User: The target is an SRPBCC family protein from Bacteroidota.

Target sequence: MTIISREIEINASKEDVWKAIAKFGDICHGSPGVLKSHVTSKQQEGVGATRHCDFAQMGASAEERITAWEEGESLSIEVYEFKKLPGIKTMVADFSVRTDNEKTILRADLSYNMKNSLFDMMNFLMMKQMNTKNWNAVLAGHKKYIETGERVVETTLLELDKVITLK

Starting minibinder: QNWPRKNIQIRLKELRKAAGKVMSAVDGGDPFTPDAREALEDIVNFSEMVVYNADPDKADLVAEFKALIAETKDFLARN

The two are predicted to dock like this:
Amino acid sequence: MTIISREIEINASKEDVWKAIAKFGDICHGSPGVLKSHVTSKQQEGVGATRHCDFAQMGASAEERITAWEEGESLSIEVYEFKKLPGIKTMVADFSVRTDNEKTILRADLSYNMKNSLFDMMNFLMMKQMNTKNWNAVLAGHKKYIETGERVVETTLLELDKVITLK
Amino acid sequence: QNWPRKNIQIRLKELRKAAGKVMSAVDGGDPFTPDAREALEDIVNFSEMVVYNADPDKADLVAEFKALIAETKDFLARN
């Protein structure tokens, strides 16, 4: 299993950061690698809500489901269908918001397994570097979007130096 | 993506070997299983990711990935 864990300070209230993350169809507004996104389920939020994401790369896409929800605090998302994403068996994203010394911290954890040992090596040498870069941009992109209202794209200037790597 | 040239070359060799093993076995009379089809599709998708993301100074290696994609897609279409 590969795990990429990041956090960033966001100059907004915990409630406002949570509202942005909880608006499930809006992931593309803070994620520069997500071209478009929308809710595909009748329910818009909470466990069992689903979304479609179109990625900027290769016409790739994903179908995603909320599998855990703690109101105001955290949610977990399982990717249950991929298009043009090579060799991934399982993928989960976890988002959480906390207050630390009167600062709001957004944490995001990307966890995934490859299908076999061939793709484990592909991940180790090539895909993990790209996925790490993209995950850093998710954190910095959400900071930009939440603080300014600017919907981010791949060319948006981001405070990537503010992203904190967690072990 | 500025992947080291050696990493790309090793992965190309491994993907050619994996795809070639499946295609040769099926052409030799082995059943074309759903797992084998998925493996070839994952090889195509990874190769397309390399083509999409590799730096311009890797154009020679990109051409080799394009050849692998074309051969593997042709196989998938006729099976």

Every structure here, and every gain, loss or tie in binding, is computed rather than measured.

The binder's Y52, in helix 2, lies against target Q57 and M58 and hydrogen-bonds to the backbone of A56. With Y52R, is the binder predicted to hold on more firmly?

Model: No, far less firmly. The prediction yields no reliable pose, so there are no new contacts to read. Arginine probably cannot replace a flat, uncharged ring against this target loop. The starting design remains the running best.

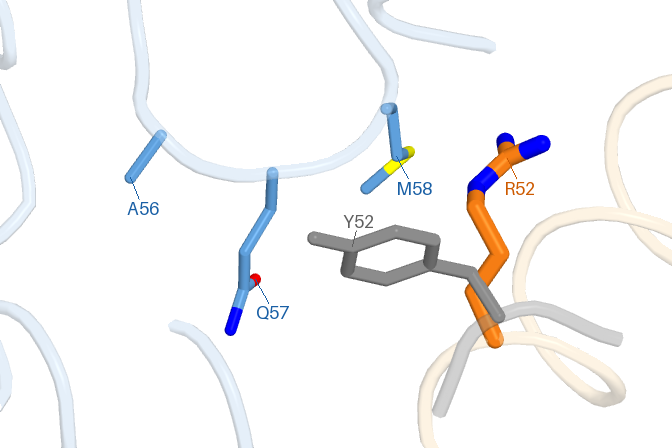
Y52R beside target A56, Q57 and M58, with the old side chain gray, the new one orange and target residues blue. The close-ups each come from a single predicted structure, whose polar contacts are dashed; the discussion ignores those that don't recur across predictions.

User: Next door, binder N53 hydrogen-bonds to target Q57. What is the predicted effect of N53F on binding?

Model: Neutral. The phenylalanine gives up that bond and rests against target Q57, M58 and M130. Binder Y52 also loses its bond to target A56, and binder R11 its contact with L125. The added nonpolar contact may just offset these losses, and the swap is not kept.

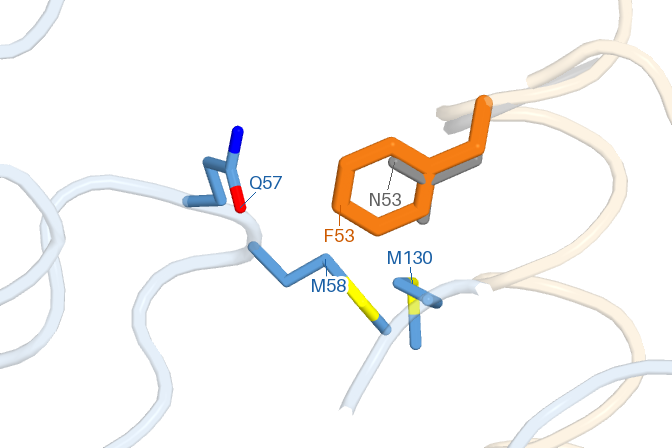
N53F with target Q57, M58 and M130.

User: Take the binder's Y52 again, with its contacts to target A56, Q57 and M58. What happens to predicted affinity with Y52Q?

Model: It falls. Glutamine touches target M58 and hydrogen-bonds to its backbone, but the A56 and Q57 contacts go. A new bond from binder W3 to target Q129 does not make up the difference. As with arginine, the missing ring is the likely trouble, so tyrosine stays.

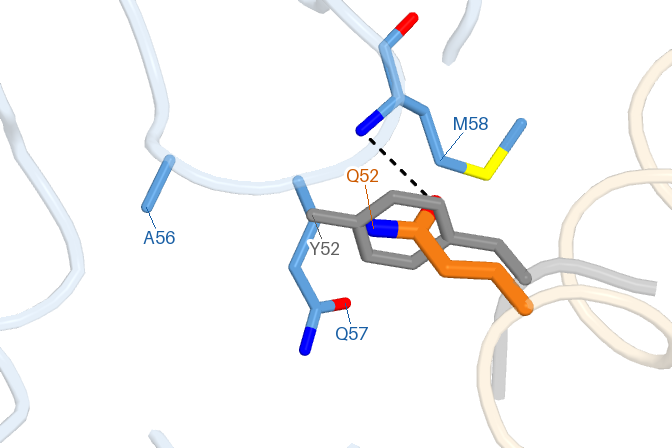
Y52Q with target A56, Q57 and M58.

User: Binder E48, a turn earlier in helix 2, leans on target M58. Say what E48A is expected to do to the interaction.

Model: It loosens the modelled interaction. Alanine only grazes M58, and binder R11 loses touch with target L125. Glutamate's methylene groups probably help cover the methionine, which a lone methyl cannot do. E48 stays.

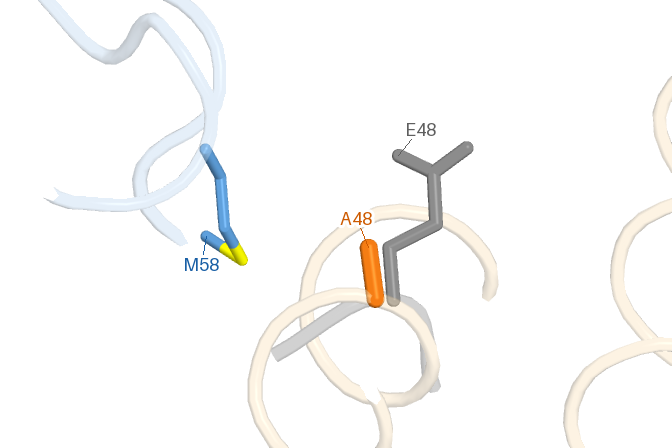
E48A with target M58.

User: Q1, in the binder's opening loop, touches target M130. Imagine the running best changed only by Q1R. How does its predicted affinity compare?

Model: It is lower. Arginine leaves M130 and merely brushes target K133. It seems to exchange a useful contact for an unhelpful spot near another positive charge, and the swap is dropped.

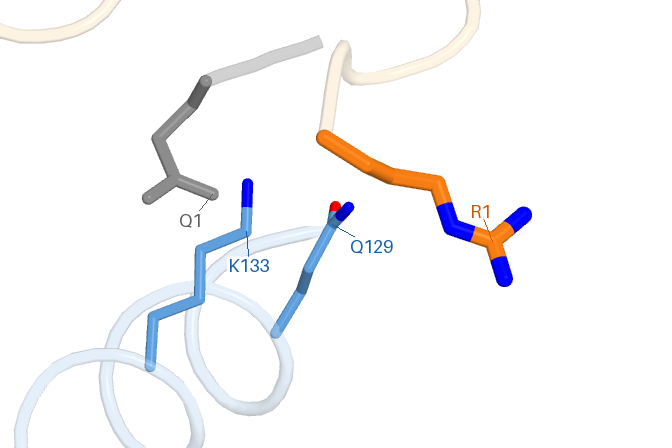
Q1R near target Q129 and K133, with the old binder overlaid on the new pose.

User: Binder A39, in helix 2, has no lasting contact with the target. With A39F, is the modelled grip firmer?

Model: Yes, far firmer. The new ring settles against target L118 and F119. Binder helix 1 gains contacts too: L15 reaches L118, E14 meets M121, and R11 hydrogen-bonds to the M121 backbone. Phenylalanine likely covers a hydrophobic patch that alanine is too short to reach, helping both helices seat. This design becomes the running best.

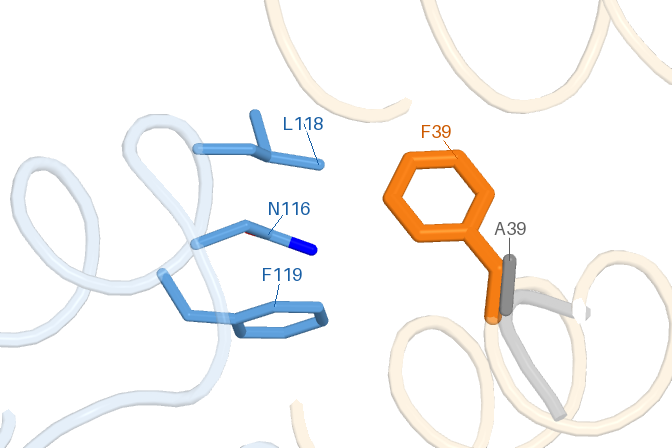
A39F with target N116, L118 and F119.

User: Binder N45, midway along helix 2, sits against target K84 and P86. What is the predicted effect of N45D?

Model: Negative, and strongly so. Aspartate keeps P86 but loses K84, despite the lysine's opposite charge. Binder D42, M49 and N53 pick up target N116, P86 and M130 respectively, while binder Q1 and W3 lose M130 and W3 loses its bond to the M126 backbone. A partly buried charge near the binder's acidic D42 and E48 may be costly. N45 stays.

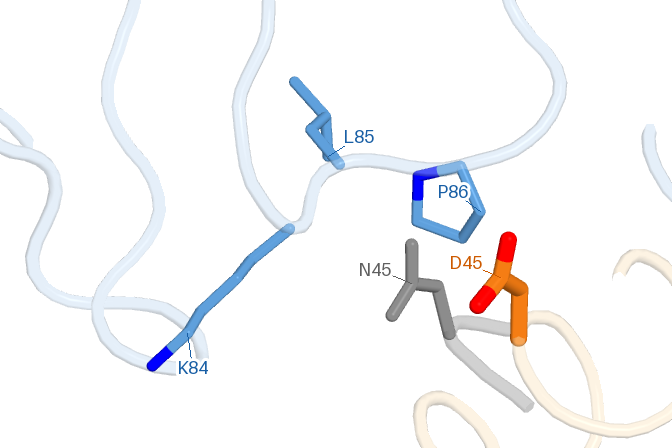
N45D with target K84, L85 and P86.

User: Binder V50, also in helix 2, just skims target M126. What happens to computed affinity when V50R is introduced?

Model: It falls sharply, and no dependable pose emerges. A long, charged side chain probably fits poorly beside the target's methionines, or it may disturb the binder's own core. Evidently a light contact need not mean spare room. Valine is retained.

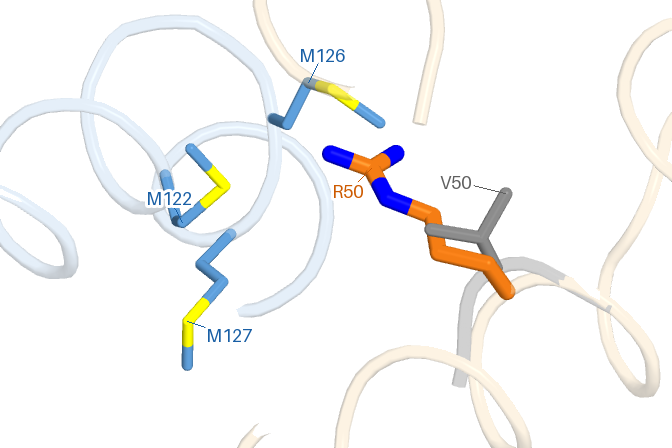
V50R overlaid on the earlier design's pose, with target M122, M126 and M127.

User: With F39 in place, binder Y52 still rests on target Q57 and M58. Say what Y52R does to the predicted interaction now.

Model: It loosens it greatly, again leaving the pose uncertain. The gain from F39 does not rescue the swap, which suggests that the binder needs support at both ends of helix 2. The running best is unchanged.

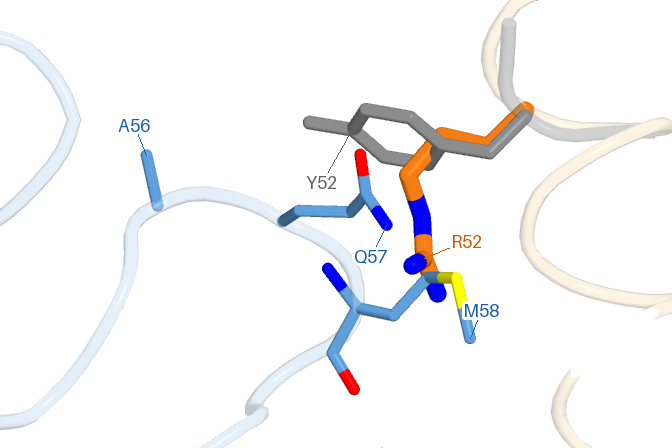
Y52R overlaid on the earlier design's pose, with target A56, Q57 and M58.

User: Binder M49, in helix 2, contacts target M127 and M130. Imagine a version differing only by M49L. How does its expected affinity compare?

Model: It is lower. Leucine keeps M130 and touches target M58 and P86, but misses M127. The helix 1 contacts with target M121 and L118 that arrive with F39 also disappear. Both side chains are hydrophobic, so shape is the likely issue: unbranched, flexible methionine can reach where leucine cannot. M49 stays.

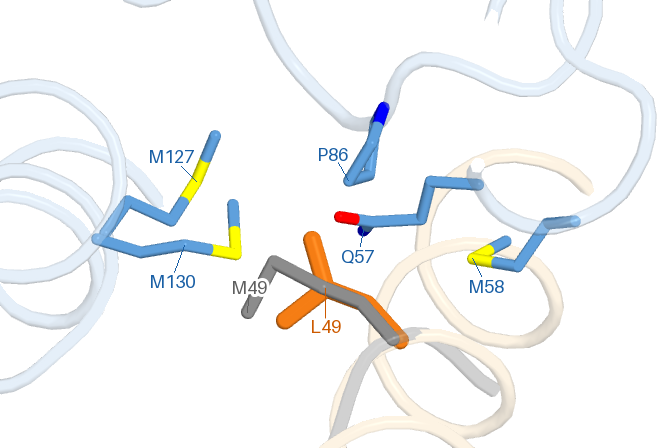
M49L with target Q57, M58, P86, M127 and M130.

User: In binder helix 1, I8 makes only glancing contact with target M126. With I8Q, is the binder predicted to hold on more firmly?

Model: Yes, more firmly, although the glutamine has no persistent target contact. Binder W3 trades its hydrogen bond to the target's M126 backbone for bonds to the L125 backbone and Q129, and binder N7 also bonds to the L125 backbone. Binder Q1 loses M130, and R11 its bond to M121. The benefit looks indirect, perhaps a resettling of the binder's opening residues. This is the new running best.

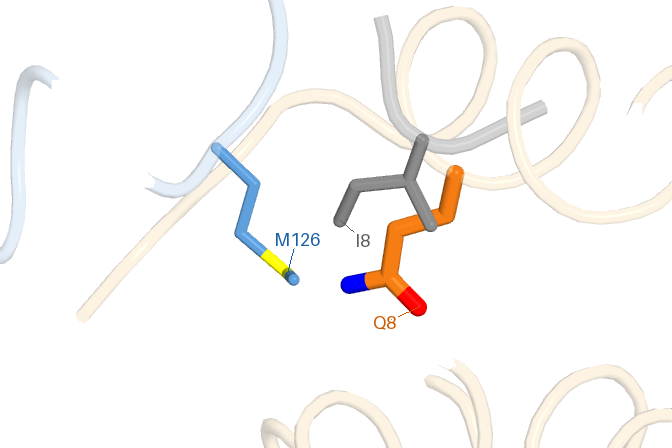
I8Q with target M126.

User: Binder R11, a turn further along, stretches across target M122, L125 and M126. What is the predicted effect of R11A?

Model: Positive. Alanine touches only M122, but binder Q8 now meets M126 and Q1 regains M130. Binder W3 bonds to the M126 backbone again in place of L125 and Q129, and binder D42 loses target P86. Removing a bulky charge from a hydrophobic surface plausibly lets the neighbours settle better. R11A joins A39F and I8Q in the running best.

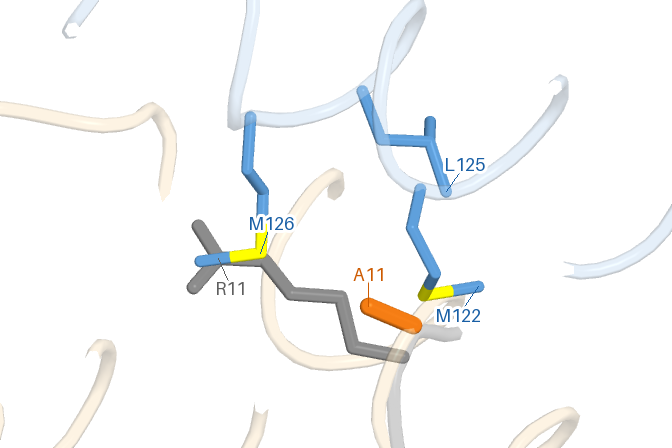
R11A with target M122, L125 and M126.

User: Binder N53 still hydrogen-bonds to target Q57. What happens to predicted affinity with N53H?

Model: It holds steady. Histidine preserves the bond and adds contact with target M130. Phenylalanine also reaches M130 without benefit, so extra contact from this position seems to be worth little. N53 stays.

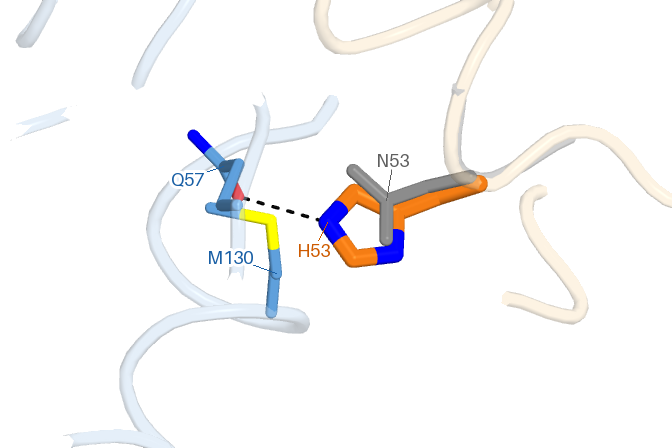
N53H with target Q57 and M130.

User: Binder E14, in helix 1, lies against target M121. Say what E14D does to the modelled interaction.

Model: Nothing notable; the interaction holds. The shorter aspartate keeps the charge but only brushes target L118, M121 and M122. The glutamate's contact is probably a minor one, and the swap is not adopted.

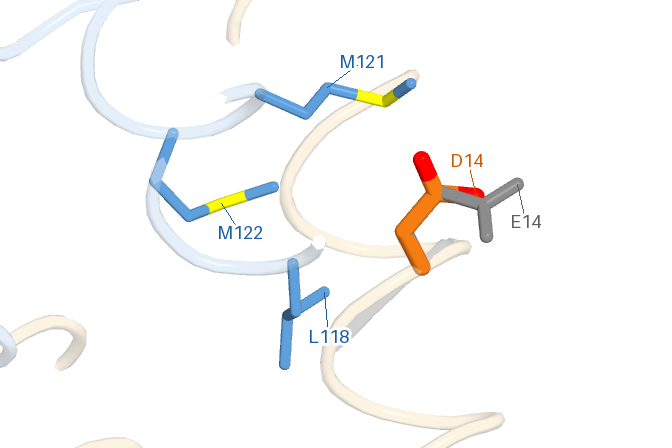
E14D with target L118, M121 and M122.

User: Binder F39 covers target L118 and F119. Imagine the running best with only F39Y changed. How does predicted affinity compare?

Model: It is comparable. Tyrosine keeps L118 and exchanges F119 for target N116. An aromatic ring against L118 may be the main requirement, with the hydroxyl tolerated near the polar asparagine. F39 is retained.

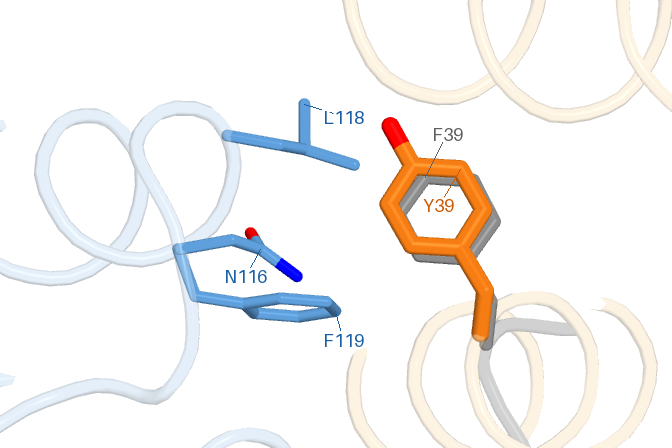
F39Y with target N116, L118 and F119.

User: Binder Q1 is touching target M130 again. With Q1F, is the computed hold firmer?

Model: No, about as firm as before. The ring spreads over target Q129, M130 and K133, and binder N53 also reaches M130. Unlike arginine, phenylalanine keeps M130 and brings no charge, which may be why it is tolerated. Extra contact from a probably mobile chain end seems to add little, and Q1 stays.

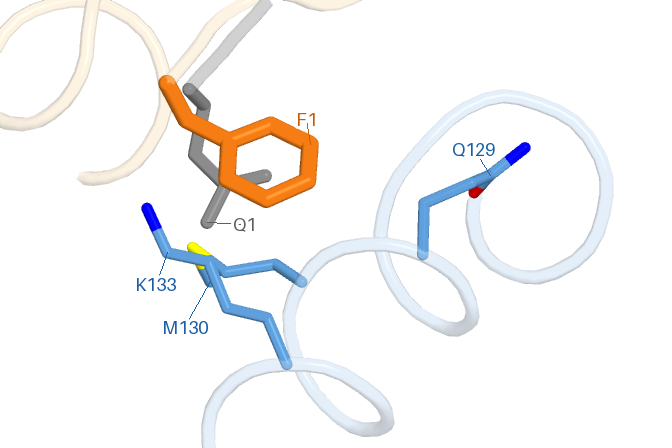
Q1F with target Q129, M130 and K133.

User: Binder Q8 now rests on target M126. What is the predicted effect of Q8L?

Model: Neutral. Leucine touches the same methionine, and the swap is not kept. The earlier gain from I8Q may therefore owe less to polarity than to removing isoleucine, whose branch next to the backbone is less comfortable in a helix. That is tentative, since leucine is tried only with A11 present.

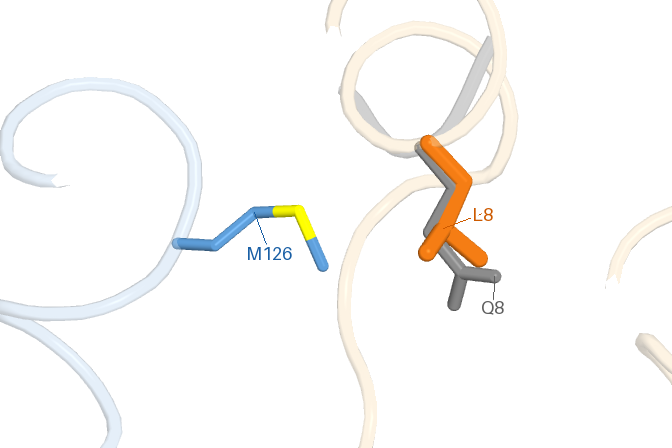
Q8L with target M126.

User: Which design is best overall?

Model: The one carrying A39F, I8Q and R11A. It is predicted to bind far better than the start, with a confidently modelled interface.

Final sequence: QNWPRKNQQIALKELRKAAGKVMSAVDGGDPFTPDAREFLEDIVNFSEMVVYNADPDKADLVAEFKALIAETKDFLARN

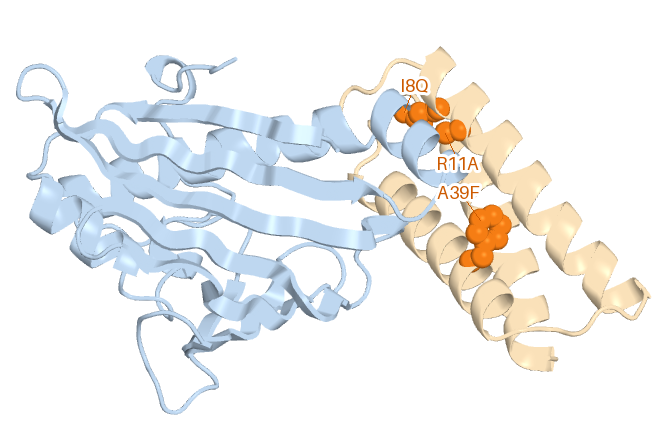
The whole final complex, with the target pale blue, the binder pale orange and the side chains that differ from the start as orange spheres.

User: What does this target want from a binder?

Model: The predictions favor covering its methionine-rich hydrophobic surface, from L118 to M130, with side chains of suitable shape. Binder helix 2 carries much of the interface. It does best with an aromatic ring at 39 against target L118, methionine at 49 reaching M127, and tyrosine at 52 against Q57 and M58. It also favors neutral asparagine at 45, a side chain long enough to reach M58 at 48, and compact valine over arginine at 50.

Binder F46 lies amid the hydrophobic patch, and E38 and D42 form salt bridges with target K115, but none is varied, so their importance is inferred from contacts alone.

In binder helix 1, the predictions favor small alanine at 11 and glutamine or leucine at 8. Binder positions 14 and 53 tolerate the swaps tried, as does position 1 when it stays uncharged. They disfavor arginine at 1, 11, 50 and 52, aspartate at 45, alanine at 48, leucine at 49 and glutamine at 52. Added contact at the edges brings no clear predicted gain, whereas reaching the uncovered patch at target L118 and F119 brings the largest.